Substitutions in a minibinder against a thioredoxin-like fold protein

Target, a thioredoxin-like fold domain-containing protein from Pseudomonadota: MNRRTFVVAGLLVGSMRLPAQAASALEVIYIGGSDCQPCKAWKNKYKAQWLASAEYRQVTWIEVEPPKLKEAYQERFWPGDLKPILDQLPRKSGTPRFLVVLDGKVVANELGVSHWTRIVEVLRKQLA

Starting binder, 64 residues: QLPYPREPYYYLREAVELAREGLRGDRRAAREALEYIEYYRREYPQYPSEQLAEFRREVLRALA

This is the structural model for those sequences.
């Protein structure tokens, strides 16, 4: 049964469908800066492979990348509904940083280019 | 009771999920994905998504 169709029929007169999802939400958040040289190194080494991966197509990929890396953890650069994720971080510094978020909870937090492969390993376990 | 959230992440996630469904053959999901993608791109240009741009191209191709 399509839950979107059911919700529209029951709740709103002539209006948009309500987004209603029962499935687990899995996101990957990249935190960087346009002036961040290690972020450029990650992009050169891993980004094309990531964008071609099965894992990338199965998650929501979010980039938080202001012009200056020192601003990467300022709330104005985060989508407002991701503030609870920002609030979970024990350290609000360092780029590139990669988070895996499952249903609103950070389940992986890796800093640096050399730790990117740990993110892929976590995703493979979550998607298995 | 609570207003339905209209924050950027919620629409990004919905657009991605609908795009995946559309690319698996659900034509209604593909059309709905375009609506969410265009809304997101118009309302949240400060939070660009390379993934949505890619899915937009794929969904348009699938609907052609």
């Amino acid at each position: 049964m399509n839950r979107r169709t059911f919700v529209v029929a029951g709740l709103l007169v002539g209006s948009m469908r309500l987004p209603a999802q029962a499935a687990s939400a899995l996101e990957v958040i990249y935190i960087g800066g346009s002036d961040c040289q290690p972020c450029k190194a990650w992009k050169n080494k891993y980004k094309a492979q990531w964008l071609a991966s099965a894992e990338y197509r199965q998650v929501t990929w979010i980039e938080v990348e202001p012009p200056k890396l020192k601003e990467a953890y300022q709330e104005r650069f985060w989508p407002g509904d991701l503030k609870p994720i920002l609030d979970q971080l024990p350290r609000k510094s360092g780029t590139p940083r990669f988070l895996v978020v499952l249903d609103g909870k950070v389940v992986a937090n890796e800093l640096g280019v050399s730790h990117w492969t740990r993110i892929v390993e976590v995703l493979r376990k979550q998607l298995a | 009771q609570l207003p339905y959230p209209r924050e950027p992440y919620y629409y990004l996630r919905e657009a991605v999920e609908l795009a995946r469904e559309g690319l698996r053959g659900d034509r209604r999901a593909a059309r709905e994905a375009l609506e969410y993608i265009e809304y997101y791109r118009r309302e949240y240009p400060q939070y660009p998504s390379e993934q949505l741009a890619e899915f937009r191209r794929e969904v348009l191709r699938a609907l052609a």

The site included the target's strand residues Glu27, Thr60, Trp61 and Ile62, the helical stretch from Tyr56 to Gln58, and the segment from Phe77 to Leu82. In the starting binder, Tyr9 of helix 1 hydrogen-bonded to target Glu27 and lay against target Ile62, Asp81 and Leu82. Binder Tyr47, in a loop, rested on target Phe77, Trp78 and Pro79, while helix 3 faced target Tyr56 and Arg57.

All structures and binding outcomes here are predictions drawn from modeled interfaces, not measurements. Each variant was built on the best design so far, called the reference, and compared with it.

1. The E54K variant was predicted to lose strength against the reference. Binder Glu54, in helix 3, had only grazed target Tyr56. Lysine reversed the charge near target Arg57, which may have been unfavorable, but the variant could not be placed reliably, so the cause remained uncertain. The starting design stayed the reference.

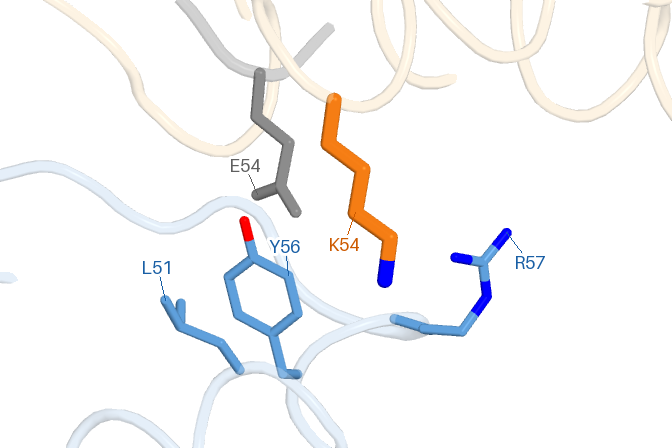
E54K beside target Leu51, Tyr56 and Arg57, with the old side chain in gray, the new one in orange and target residues in blue. These views use one predicted model apiece and draw its polar contacts as dashes; the text follows the consensus of the predictions, so the two can differ.

2. Given L12H + R20K, the binder was expected to bind far better. In helix 1, His12 lay against target Thr60 and Ile62, as leucine had. Lys20 kept arginine's packing on target Gln58 and added a hydrogen bond to its backbone. The pose shifted, and binder Tyr9 gained contact with target Thr60. The new contacts plausibly helped, though neither substitution could be credited alone. Both were carried forward.

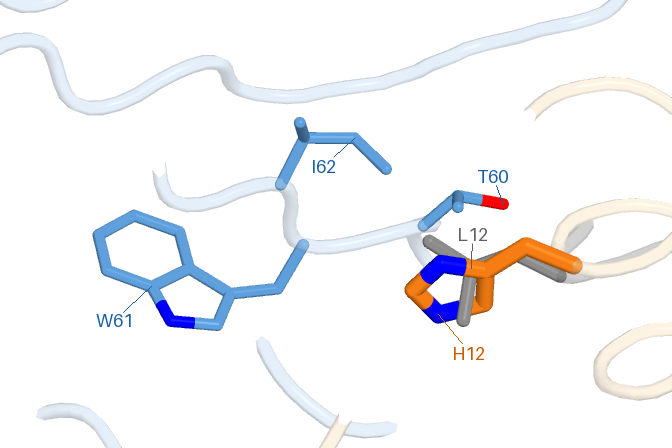
L12H with target Thr60, Trp61 and Ile62.

3. Modeling indicated that E58F greatly weakened the interface. Binder Glu58, in helix 3, had formed a salt bridge with target Arg57, and the phenylalanine variant had no dependable pose. A bulky, nonpolar ring may have suited this charged spot poorly, but the result did not separate adding the ring from removing the charge. Glu58 stayed.

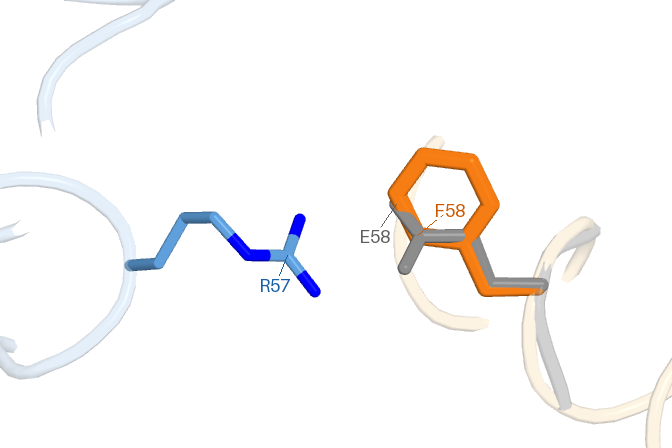
E58F near target Arg57, with the variant laid onto the earlier design's pose.

4. E17A against the reference gave the predicted advantage to the reference. Binder Glu17, in helix 1, had brushed target Gln58, whereas alanine made no lasting contact. As the binder moved, its Phe55 gained packing on target Arg57, but its Tyr9 lost target Ile62 and its Lys20 stopped packing on target Gln58. The glutamate may have helped keep helix 1 seated, and it was retained.

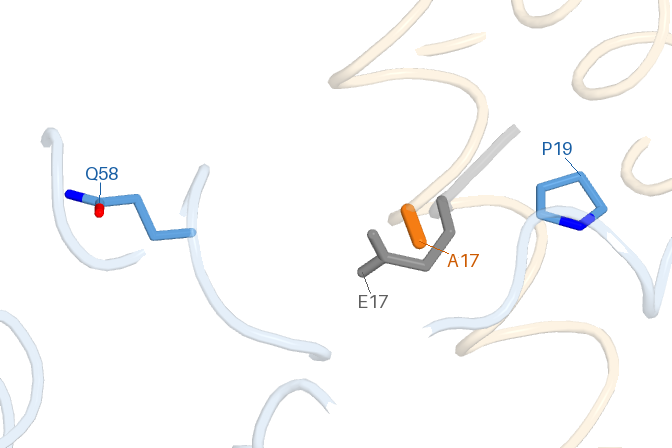
E17A with target Pro19 and Gln58.

5. Compared with the reference, Q51M was predicted to bind far worse. Binder Gln51, in helix 3, had hydrogen-bonded to the backbone of target Tyr56, Val59 and Trp61 while lying against Tyr56. Methionine is similar in length but lacks the amide that donates and accepts such bonds. That was the likely cause, although the variant's placement was too uncertain to confirm it. Gln51 was kept.

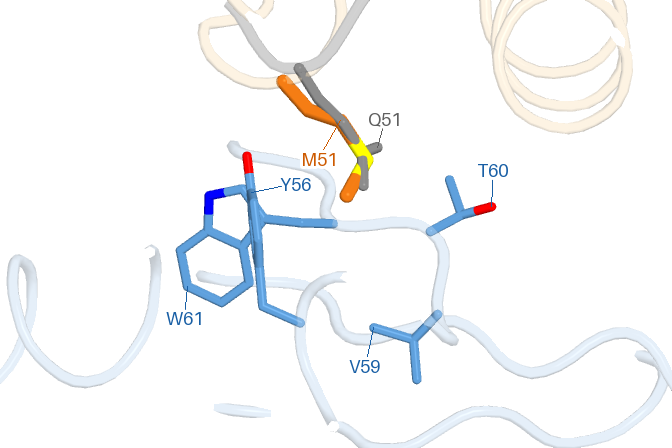
Q51M with target Tyr56, Val59, Thr60 and Trp61.

6. The modeled interaction of L23Q lost a great deal of strength. Binder Leu23, late in helix 1, had made only glancing contact with target Arg57, and no trustworthy pose emerged with glutamine. So small a contact did not explain the loss; the leucine may instead have supported the binder's own helical packing. The substitution was dropped.

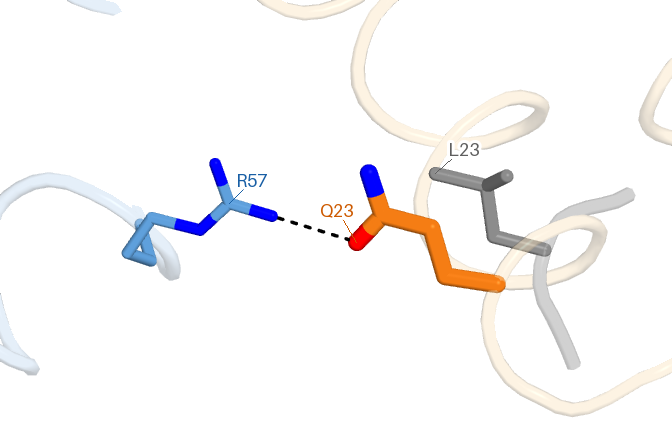
L23Q near target Arg57.

7. With R41Q, the binder was expected to bind better. Neither arginine nor glutamine at this helix 2 position held any steady contact with the target. The substitution removed a positive charge and the pose shifted, but the contacts did not account for the gain. R41Q joined L12H + R20K in the reference.

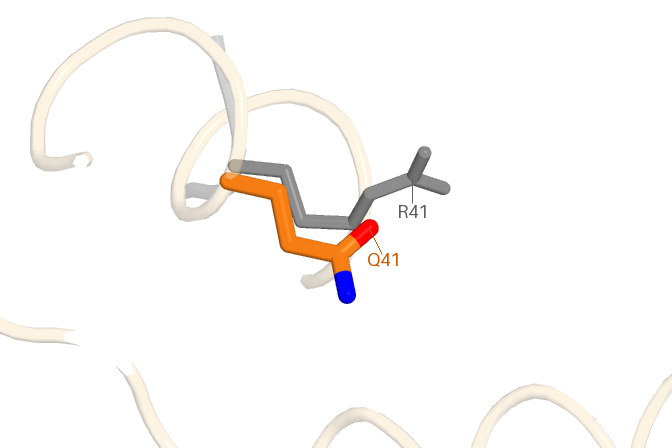
R41Q, with no target residue close enough to be drawn.

8. In the model, V16M weakened the interface sharply. Binder Val16, in helix 1, had lightly touched target Val59 and Thr60; methionine did the same and also grazed target Arg57. The pose changed, costing binder His12 its packing on target Ile62 and binder Lys20 its packing on target Gln58. The longer side chain probably displaced the helix between these two contact points. Valine stayed.

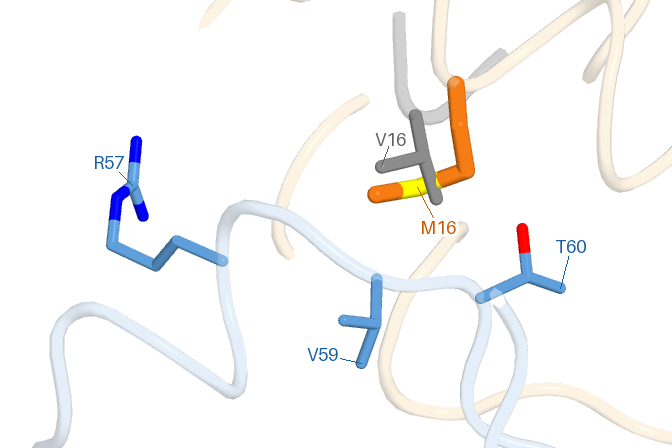
V16M with target Arg57, Val59 and Thr60.

9. For Y10L + R13F, the predicted advantage lay heavily with the reference. Both helix 1 positions kept their contacts: Leu10 still hydrogen-bonded through its backbone to target Asp81, and Phe13 lay on target Ala25 as arginine had. In the shifted pose, binder Tyr36 reached target Met16, while binder Tyr9 lost target Thr60. These modest changes did not clearly explain so large a loss or implicate either substitution. Neither was kept.

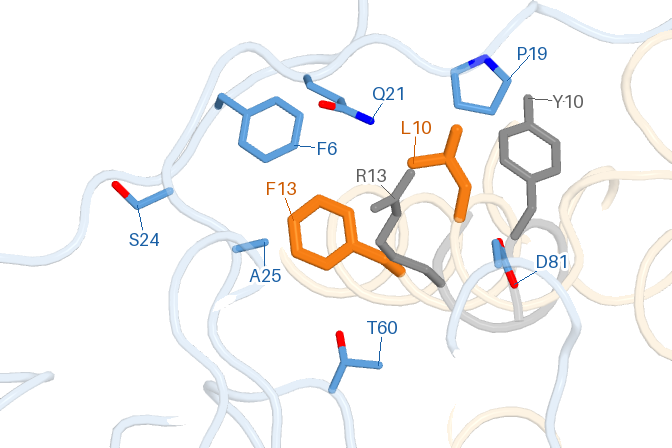
Y10L + R13F with target Phe6, Pro19, Gln21, Ser24, Ala25, Thr60 and Asp81.

10. Relative to the reference, E17K + F55M was computed to bind much worse. Binder Glu17 had skimmed target Gln58, and binder Phe55, in helix 3, had skimmed target Arg57. The pose moved, and neither replacement held a contact. Losing the glutamate may have contributed, as with E17A, but so may losing the aromatic ring. The pair was discarded.

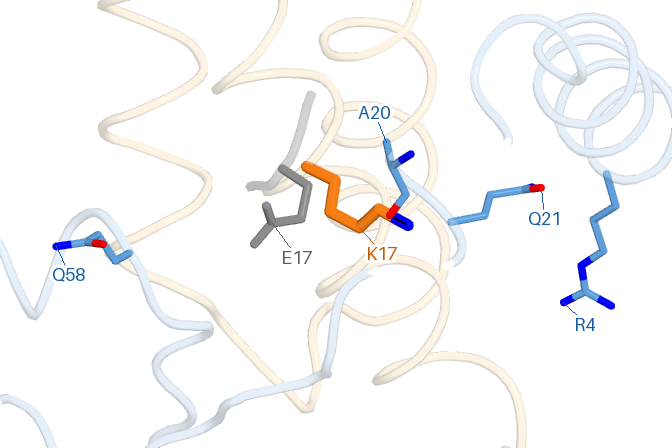
E17K with target Arg4, Ala20, Gln21 and Gln58.

11. The E7G variant gained predicted strength over the reference. Binder Glu7, in the loop before helix 1, had pressed against target Asp81, putting two negative charges close together. In the adjusted pose, Gly7 made a backbone hydrogen bond to that aspartate. Removing the side chain probably relieved the repulsion, and glycine's flexibility may have let the backbone approach. E7G was carried forward.

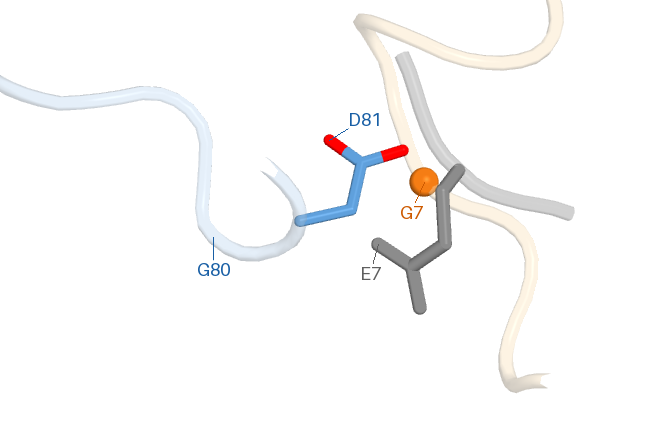
E7G with target Gly80 and Asp81.

12. Given E21M, the binder was expected to bind about as before. The pose shifted, but neither glutamate nor methionine at this helix 1 position engaged the target consistently. A hydrophobic side chain apparently offered little without a surface to pack against. The reference was unchanged.

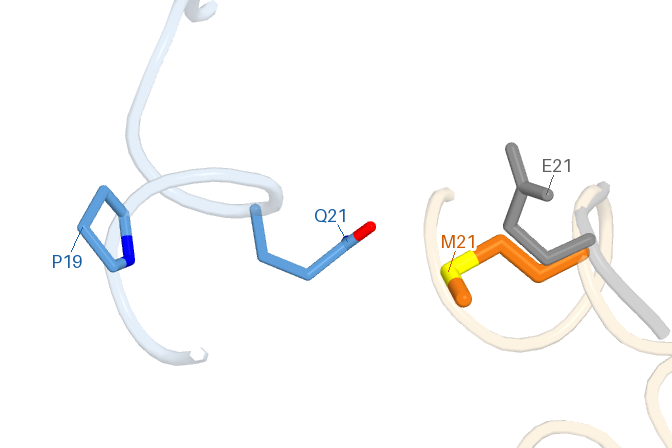
E21M with target Pro19 and Gln21.

13. Modeling indicated that E54K, tried again on the current reference, left the interface about as strong. In place of glutamate's faint contact with target Tyr56, Lys54 sat near the like charge of target Arg57. With the binder repositioned, its Glu50 gained a salt bridge to target Lys47 and its Gln51 a backbone hydrogen bond to target Tyr56. These may have offset the repulsion. The contrast with the first variant suggested that the cost of this lysine depended on the rest of the binder. It was not adopted.

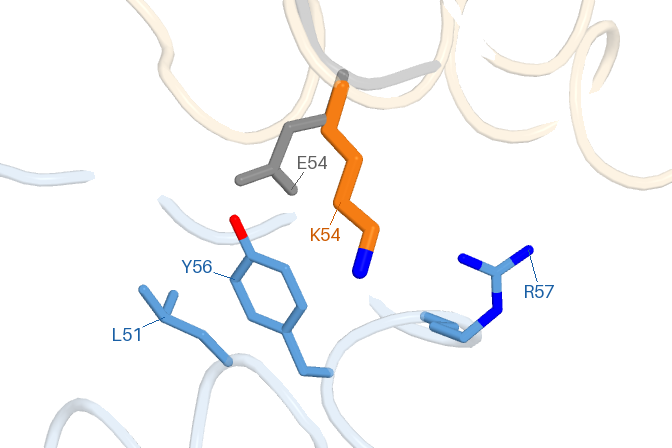
E54K with target Leu51, Tyr56 and Arg57.

14. H12Y + E17R against the reference gave the reference a large predicted advantage. Binder Tyr12 kept histidine's packing on target Thr60 and added a hydrogen bond to the backbone of target Trp61, but lost target Ile62. Binder Arg17 lost glutamate's light contacts with target Arg17, Ala23 and Gln58. The pose shifted, and binder Lys20 no longer packed on target Gln58. The larger ring, the reversed charge or both may have unseated helix 1. Neither substitution was retained.

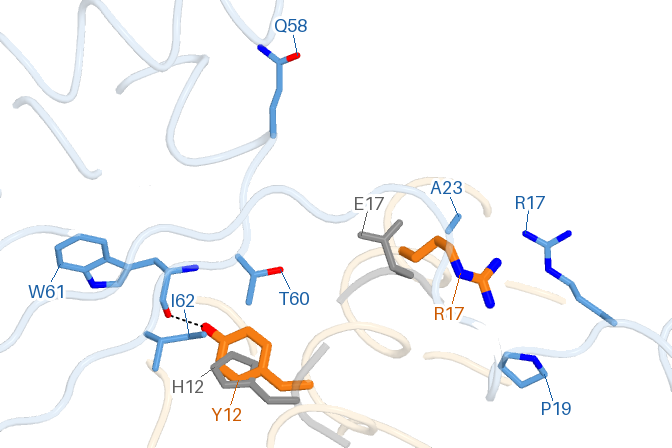
H12Y + E17R with target Arg17, Pro19, Ala23, Gln58, Thr60, Trp61 and Ile62.

15. Compared with the reference, L18K was predicted to bind about equally well. Binder Leu18, in helix 1, had rested against target Arg17, while lysine found no stable partner in the altered pose. This contact with a target loop seemed to contribute little. The reference kept Leu18.

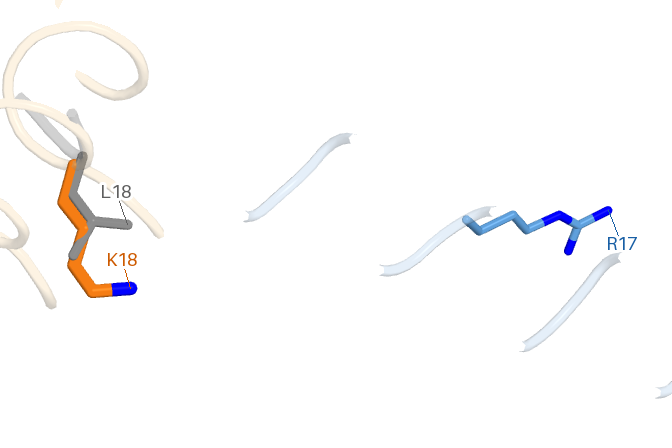
L18K near target Arg17.

16. The computed interaction of E32A roughly kept the strength of the reference. This helix 2 position had no persistent target contact as either glutamate or alanine, although the pose moved. Its charge appeared unimportant to the interface, and the substitution was not taken up.

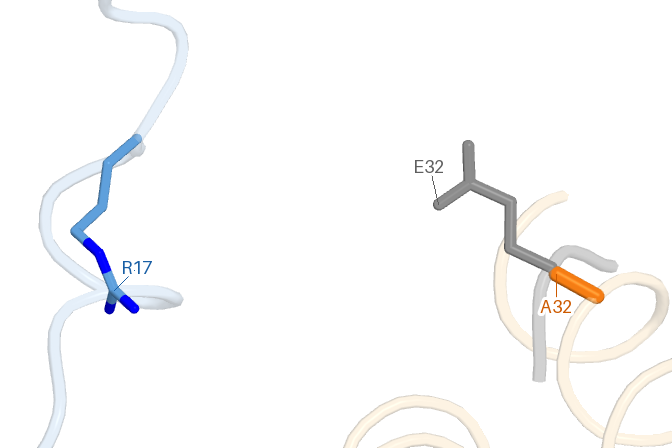
E32A with target Arg17.

17. With P8K, the binder was expected to bind far worse. Binder Pro8, at the start of helix 1, had packed against target Pro79, and lysine lost that contact. The binder shifted, and its Tyr47 lost both its packing on target Trp78 and its hydrogen bond to that residue's backbone. The compact, rigid proline ring probably held this end of the interface together in a way a flexible, charged chain could not. Pro8 stayed.

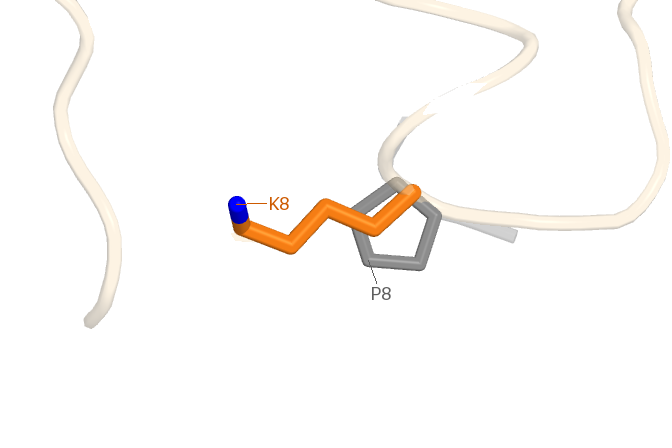
P8K, with the old binder laid onto the new pose and no target residue close enough to be drawn.

18. In the model, K20L severely weakened the interface. Binder Lys20 had lain along target Gln58 and hydrogen-bonded to its backbone. Leucine is shorter and has no side-chain donor, and the variant could not be positioned with confidence. Since arginine had also packed here, the position seemed to favor a long side chain with a positive tip. Lysine was kept.

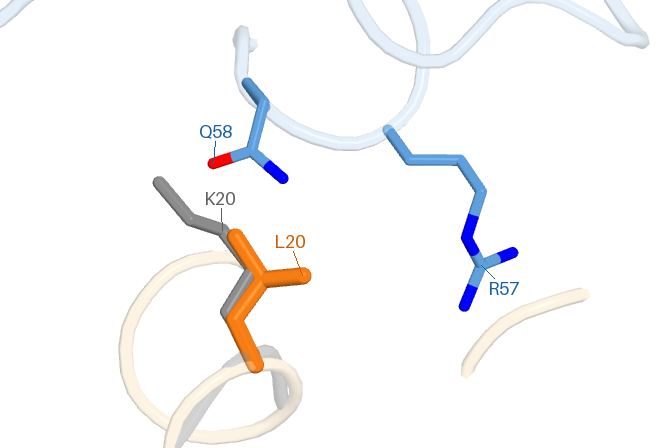
K20L near target Arg57 and Gln58, with the variant laid onto the earlier design's pose.

19. E58S against the reference was a predicted tie. Binder Ser58 gave up the salt bridge to target Arg57 and made no steady contact. In the shifted pose, binder Gln51 gained packing on target Trp61 and binder Glu54 a hydrogen bond to target Tyr56, perhaps in compensation. The salt bridge thus looked dispensable, suggesting that the earlier loss with phenylalanine owed more to its bulk or hydrophobicity. The reference stood.

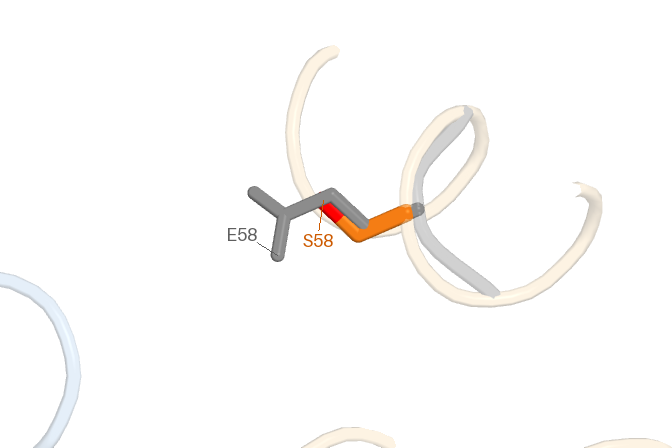
E58S, with the old binder laid onto the new pose and no target residue close enough to be drawn.

The best design overall came from variant 11 and carried E7G + L12H + R20K + R41Q. It was predicted to bind far better than the start, with a confidently modeled interface.

Final binder: QLPYPRGPYYYHREAVELAKEGLRGDRRAAREALEYIEYYQREYPQYPSEQLAEFRREVLRALA

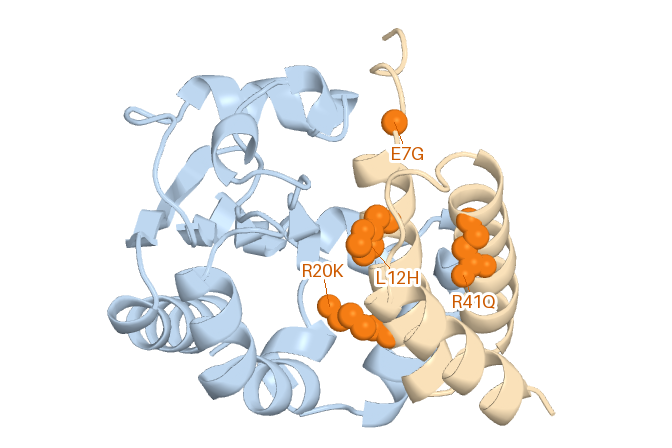
The final complex, with the target in pale blue, the binder in pale orange and side chains that differ from the start as orange spheres.

The predictions favored a binder with helix 1 closely seated on the target. At its start, they favored glycine over an acidic side chain at position 7, beside target Asp81, and proline at position 8, against target Pro79. Binder Tyr9 bridged target Glu27, Thr60, Ile62, Asp81 and Leu82, and binder Tyr47 covered target Trp78 and Pro79, though neither tyrosine was substituted. Further along, the preferred arrangement had histidine at position 12 on target Thr60 and Ile62, a small valine at 16, glutamate at 17, leucine at 23, and lysine at 20 reaching the backbone of target Gln58. In helix 3, position 51 appeared to need an amide for the backbone of target Tyr56, Val59 and Trp61.

Binder positions 18, 21 and 32 tolerated the substitutions tried, position 58 accepted serine, and glutamine at 41 was favored for reasons the contacts did not show. The predictions argued against extra length at 16, an aromatic ring at 58, lysine at 8, and nonpolar replacements for the hydrogen-bonding side chains at 20 and 51.